The starting design was a 73-residue helical minibinder against the archaeal small ribosomal subunit protein uS9.

Target: MSKIINTSGKKKTAVARATVKEGKGRIRINSVPLEIYGTELSRLKISEPLLLLPGITDEIDISVEVQGGGYMGQADAIRTAIGRGILNWYNDPKIKDAYLAYDRTLLVNDSRQKEAKKPHGRGARKKFQKSYR

Starting binder: QSEIEELLDEQLRKAKGERQEKIIRKLIRILRYPEHFSSKLVDAIRHALRRILKRGGLSDEIREEIEEVLREQ

The predicted pose of the binder on its target:
């Protein structure tokens, strides 16, 4: 019987569920290969757990089903589901330490239903565009 | 040298040819969105790309892509 790992991630209202099994390094989001999924920024954010650990997915396949929220929240939810999936597949404290040293949200849902109008500038972004690129 | 930088250096040392070029191009793409990634990751990427340049053995095309993105930083 083949090993199968199921994990999840959430951001705002977005929910992602990852399935990890033995494979050839294929990653799909809602049946779409990661290489063509979403925007370039979304793909790069989703790739962070892969980037930190060279070759980590060479012998596994990851399928993610994501729903709810917007595309930004979905990318974050997928990112966490994959990070958890990889950690649980290998169950290796070195992987956990690397992910936590980089960004806790690779392993922990740190998203709450925060409104965009909070004082830290989201609701006033039109007045503070001077620091965007 | 951060833990992230050490991980990137190891990845670049182990990879060869086309695989290494794919890794390098992904790192270059991240540097085009520096405000969307942690400063720790962005700094580590810059340092790793500078080190792989010093090692040599890169195609002219990849070397020029690295040099271009580092000049823009």
């Amino acid at each position: 019987m083949s090993k199968i790992i199921n994990t999840s991630g959430k951001k705002k209202t977005a929910v992602a569920r990852a399935t990890v099994k033995e494979g050839k390094g294929r990653i799909r989001i809602n049946s779409v290969p990661l290489e063509i999924y979403g925007t370039e920024l979304s793909r790069l954010k989703i790739s962070e757990p892969l980037l930190l650990l060279p070759g980590i997915t060479d012998e596994i396949d990851i399928s993610v089903e994501v729903q709810g929220g917007g595309y930004m929240g979905q990318a974050d939810a997928i990112r966490t589901a994959i990070g958890r999936g990889i950690l649980n597949w290998y169950n290796d404290p070195k992987i956990k330490d690397a992910y936590l040293a980089y960004d806790r949200t690779l392993l922990v849902n740190d998203s709450r239903q925060k409104e965009a109008k909070k004082p830290h500038g989201r609701g006033a972004r039109k007045k503070f565009q001077k620091s965007y690129r | 040298q951060s833990e992230i930088e050490e991980l990137l250096d190891e990845q670049l040392r182990k990879a060869k040819g086309e695989r290494q070029e794919k890794i390098i191009r992904k790192l270059i793409r991240i540097l085009r969105y520096p405000e969307h990634f942690s400063s720790k990751l962005v700094d580590a990427i810059r340092h790793a790309l500078r080190r792989i340049l010093k090692r040599g053995g890169l195609s002219d095309e990849i070397r020029e892509e690295i040099e271009e993105v580092l000049r823009e930083q």

Binder helix 1 lay against the target's P54, A98, A101 and Y102. Helix 2 touched target L44 and L51 and formed salt bridges to E40 and D58. The next loop set Y33, H36 and F37 around target L41, while helix 3 reached target A101 and Y102.

All structures and outcomes here were computed from models of the interface, not measured. Each candidate was built on and compared with the reference, the best design up to that point.

The first candidate combined Q11→L, R19→F and Y33→L, and was predicted to be strongly detrimental to binding. No reliable pose emerged. The new side chains could supply neither the salt bridge to target D58 nor the hydrogen bond to target E40, but their individual effects were unresolved.

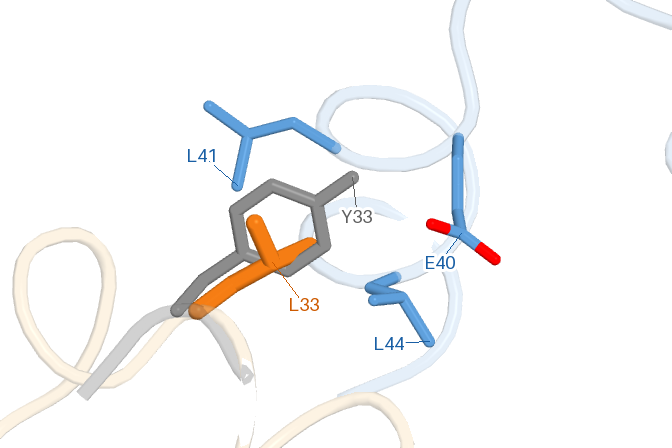
Y33→L, overlaid on the earlier pose near target E40, L41 and L44, with the old side chain gray, the new one orange and target residues blue. In every panel, a dashed line is a polar contact in that particular model; the description keeps to bonds found in a majority of the models.

The binding prediction for L8→Y, in helix 1, was a large loss. The leucine had made no consistent target contact, so no broken interaction explained why the complex could no longer be modelled confidently.

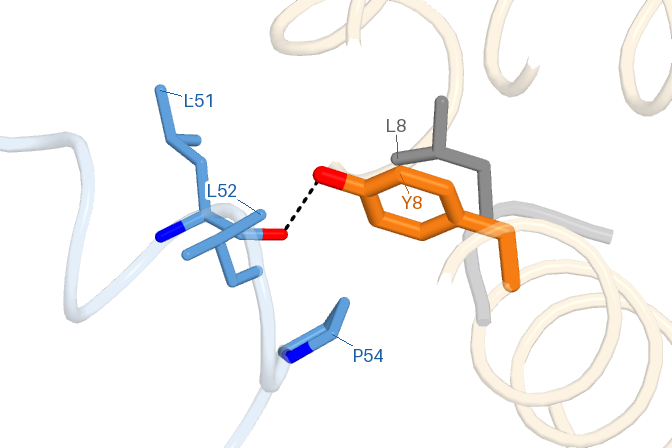
L8→Y beside target L51, L52 and P54.

Following R19→K, Y33→R and H36→K, the binder was expected to bind less tightly. Both lysines preserved their predecessors' contacts. R33, however, only grazed target L41, where tyrosine had packed against E40, L41 and L44 and hydrogen-bonded to E40, making it the likeliest cause.

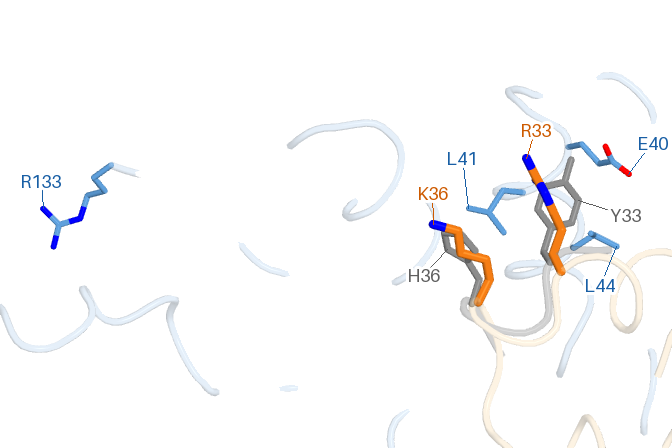
H36→K and Y33→R with target E40, L41, L44 and R133.

For predicted binding, R19→K, F37→D and K40→M together were very harmful, leaving no dependable pose. The loop's F37 had rested on target L41, L44, K45 and E48. An aspartate among leucines and near a glutamate was a plausible problem, though methionine also lacked the amine with which K40 could bond to target A101's backbone.

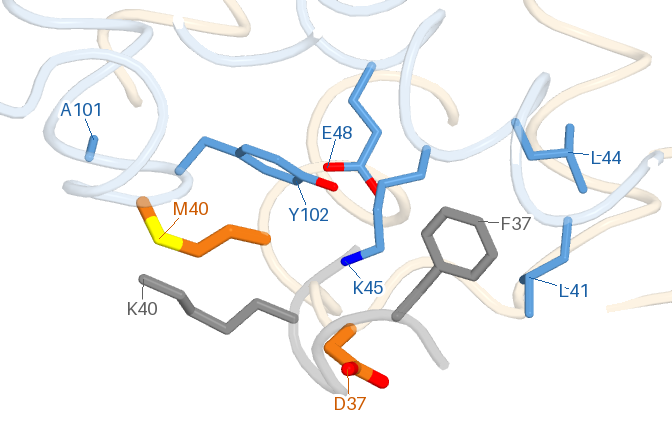
F37→D and K40→M with target L41, L44, E48, A101 and Y102.

Y33→R alone was computed as a loss. Arginine formed a salt bridge with target E40 but gave up the packing on L41 and L44, and binder L27 lost target L51. In this pose, the charge pair apparently did not repay the ring's nonpolar contacts.

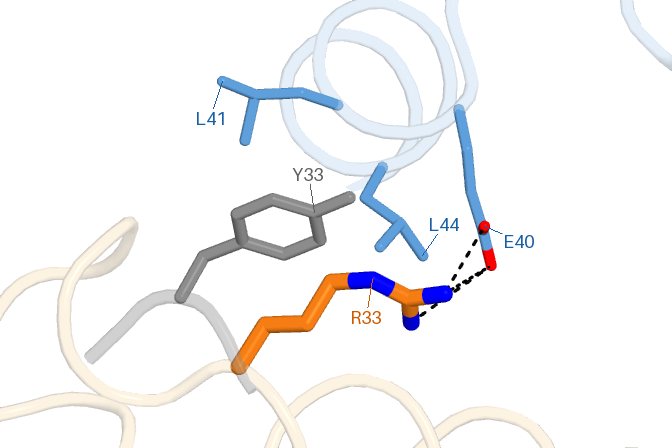
Y33→R with target E40, L41 and L44.

With only R19→K, in helix 2, the binder was predicted to hold about as tightly as the reference. The salt bridge to target D58 disappeared without replacement, suggesting that it had contributed little, as is common for exposed charge pairs.

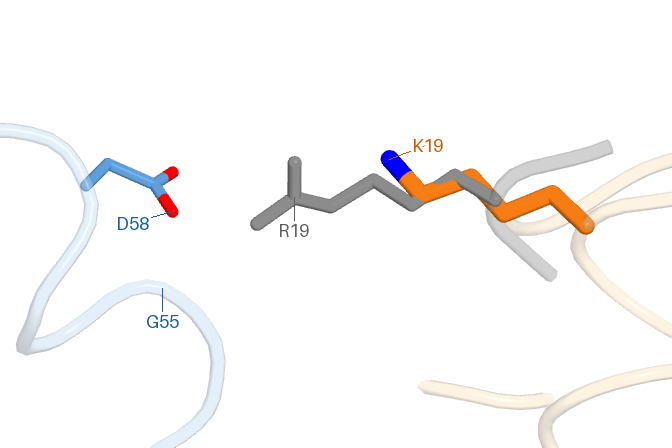
R19→K near target G55 and D58.

In the model, Q11→F in helix 1 was detrimental to binding. Phenylalanine kept the contact with target P54 and added G55, while binder I4 gained target L52. These extra contacts did not explain the decline.

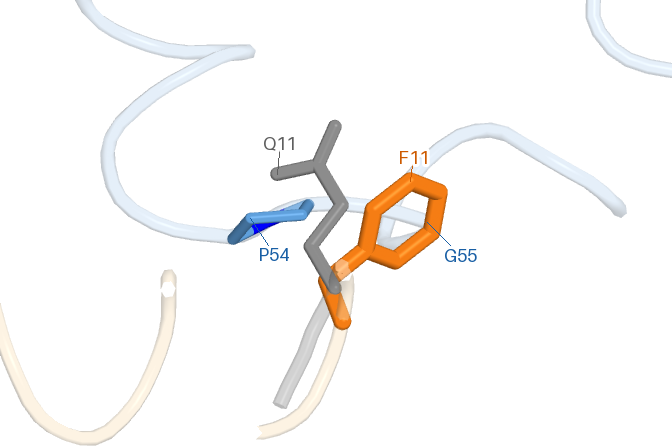
Q11→F at target P54 and G55, with the old binder overlaid on the new pose.

The prediction for Y33→R, F37→Y and L41→M was a large gain, and this candidate became the reference. The pose shifted. Y37 now packed against target L44 and L51, and M41, in helix 3, reached target L51 and L52 as well as leucine's former partner, Y102. Helix 1 gained contacts with target L53, D97 and A98. Meanwhile R33 had no steady partner, and binder R29 lost target E40 and L44.

The interface had thus moved toward the target's L51–L53 stretch. Flexible methionine and an aromatic ring plausibly suited those leucines, but neither substitution was tested alone.

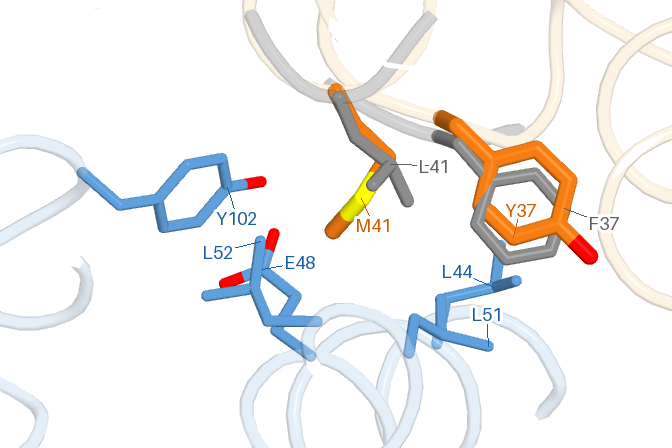
F37→Y and L41→M with target L44, L51, L52 and Y102, the old binder overlaid on the new pose.

After L7→M, E10→P and R19→H, binding was expected to be much weaker, and the pose became uncertain. In the new reference, L7 nestled among target L52, L53, K94, I95 and A98, E10 paired with target K94, and R19 reached target G55 and E59. Proline, which disrupts the middle of a helix, was a natural but unproven suspect.

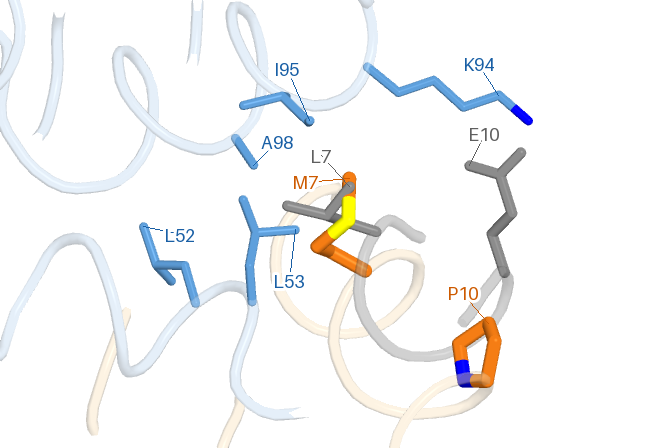
L7→M and E10→P with target L52, L53, K94, I95 and A98.

Q11→Y, L27→I and Y37→L were jointly predicted to be highly unfavorable, with no trustworthy pose. Q11 had hydrogen-bonded to the backbone of target L52 and G55, Y37 had covered target L44 and L51, and L27 had only brushed target P54. Crowding at position 11 or reduced coverage at 37 could each have contributed.

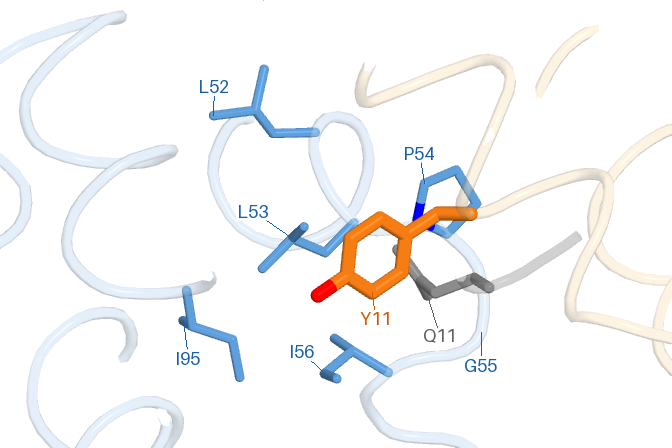
Q11→Y with target L52, L53, P54 and G55.

The computed result for K26→A was a large loss, and the binder could not be placed with confidence. This helix 2 lysine had packed on target P54 and bonded to its backbone, hydrogen-bonded to T57 and formed a salt bridge with D58. Alanine offered neither the reach nor the charge, so K26 appeared to be an anchor.

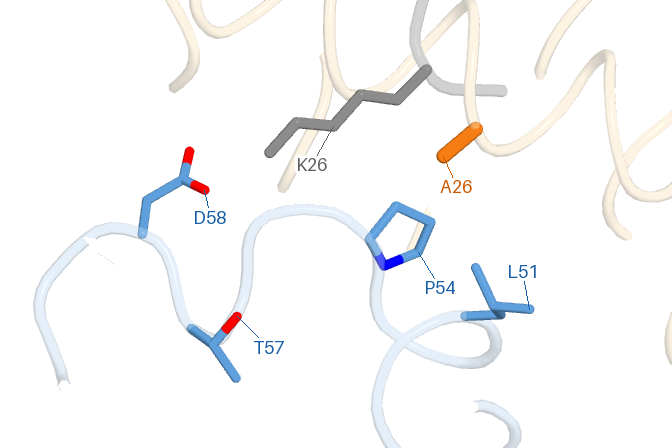
K26→A with target P54, T57 and D58.

Following E3→P, the binder was predicted to bind more tightly, and the substitution joined the reference. Proline touched target D97 and A101 just as glutamate had, so the contact partners did not explain the gain. Removing a negative charge beside D97 may have helped, and proline is generally comfortable in a helix's first turn.

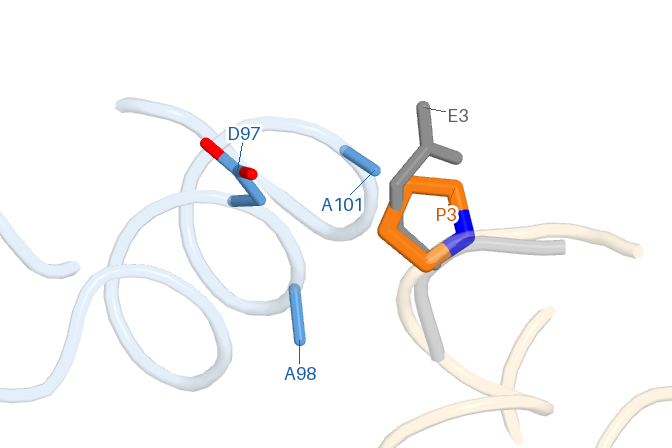
E3→P with target D97, A98 and A101.

On this background, L8→Y was modelled as beneficial and was also kept. Since the pose shift, L8 had packed on target L52 and P54. Tyrosine retained both and added a hydrogen bond to target L51's backbone. Binder M41 gained target E48, while L7 lost target L52. The same substitution had fared badly in the starting design, so its value probably depended on position 8 already facing the target.

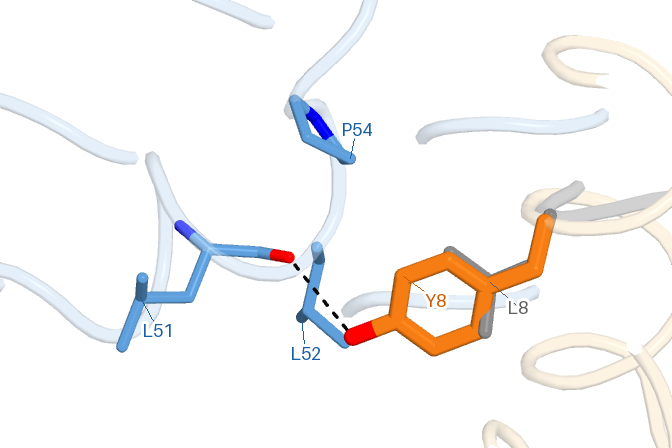
L8→Y with target L51, L52 and P54.

The binding forecast for L7→V, K22→R and L27→M was essentially no change. The shorter valine kept target L53, K94 and A98 but lost I95, and binder I4 and E10 lost packing on target A98 and K94, respectively. Positions 22 and 27 made little or no contact either way. A smaller aliphatic residue at 7 seemed tolerable, at least in this combination.

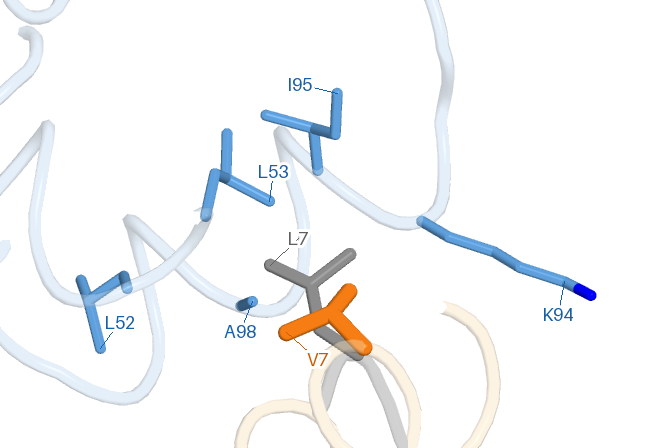
L7→V with target L53, K94, I95 and A98.

With E10→W, the expected affinity stayed close to the reference's. Tryptophan still packed on target K94, giving up the salt bridge to it but also ending a like-charge approach to target D92, and those effects may have cancelled. Binder L7 regained target L52 as I4 lost target A98.

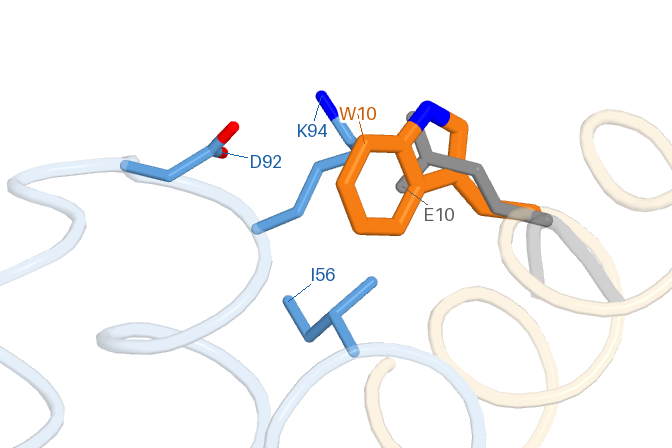
E10→W with target I56, D92 and K94.

For modelled binding, L7→W was severely detrimental. Tryptophan kept target L53 and I95 and reached I56, but left K94 and A98. Although binder Y8 gained a hydrogen bond to target L52's backbone, Q11 lost its own, and I4 lost target A101. The bulky ring probably disturbed the seating of helix 1.

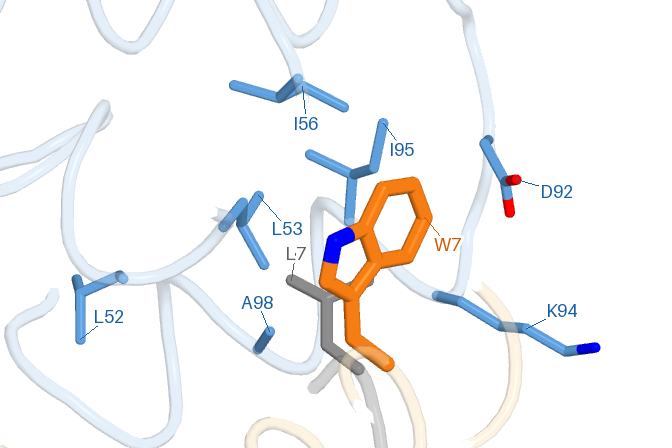
L7→W with target L53, I56, K94, I95 and A98.

The prediction for L7→F, Q11→R and K26→A was a large loss, with no settled pose. The candidate put a ring in L7's pocket, replaced the glutamine bonded to the target backbone and removed the lysine lying on target P54. K26→A had been very damaging alone, so the other two could not be judged.

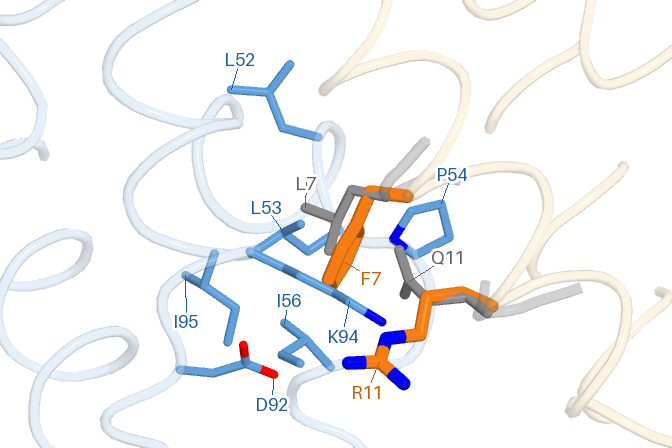
L7→F and Q11→R with target L52, L53, P54 and I95.

After Q11→V, R19→F and I23→V, the binder was expected to bind about as tightly as the reference. V11 traded hydrogen bonds to target L52 and G55 for packing on P54 and I56. F19 rested on target G55, without arginine's hydrogen bond there or its salt bridge to E59. V23 kept target P54 but lost G55. Binder L27 gained packing on target P54, while K26 lost its bond to that residue's backbone and I4 lost target A98. New nonpolar contacts may have offset the lost polar ones.

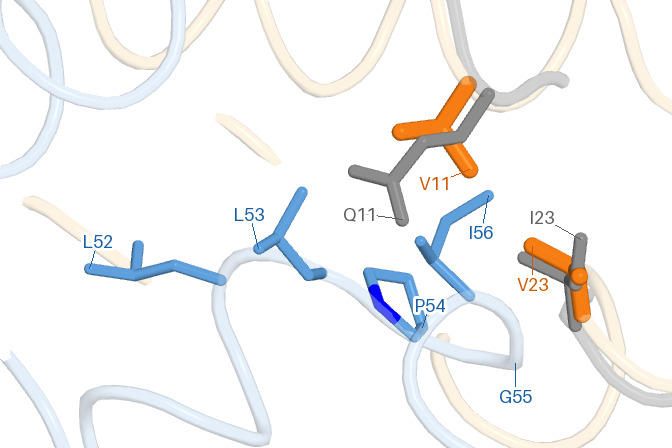
Q11→V and I23→V with target L53, P54, G55 and I56.

The best design overall carried E3→P, L8→Y, Y33→R, F37→Y and L41→M. It had a confidently modelled interface and was predicted to bind far better than the start.

Final binder: QSPIEELYDEQLRKAKGERQEKIIRKLIRILRRPEHYSSKMVDAIRHALRRILKRGGLSDEIREEIEEVLREQ

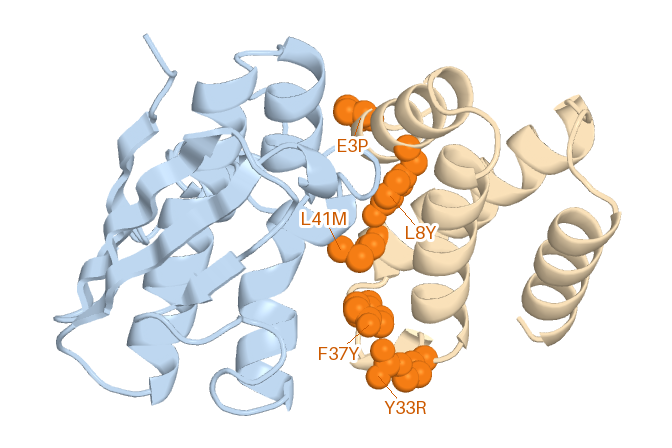
The final complex, with the target pale blue, the binder pale orange and side chains that differ from the start as orange spheres.

The predictions favored covering the target's L51–P54 stretch and the nearby L44, I95, A98, A101 and Y102 with nonpolar side chains, supported by hydrogen bonds to exposed backbone. On the binder, that meant proline at 3, a modest aliphatic residue at 7, tyrosine at 8 once it faced the target, lysine at 26, and the Y37 and M41 pairing, with I4 and K40 meeting target A101 and Y102. Salt bridges from positions 10 and 19 appeared dispensable, and position 11 accepted glutamine or, in combination, valine. The models argued against tryptophan at 7 and alanine at 26 and, less conclusively, against aromatic rings at 11, aspartate at 37 and proline in the middle of helix 1.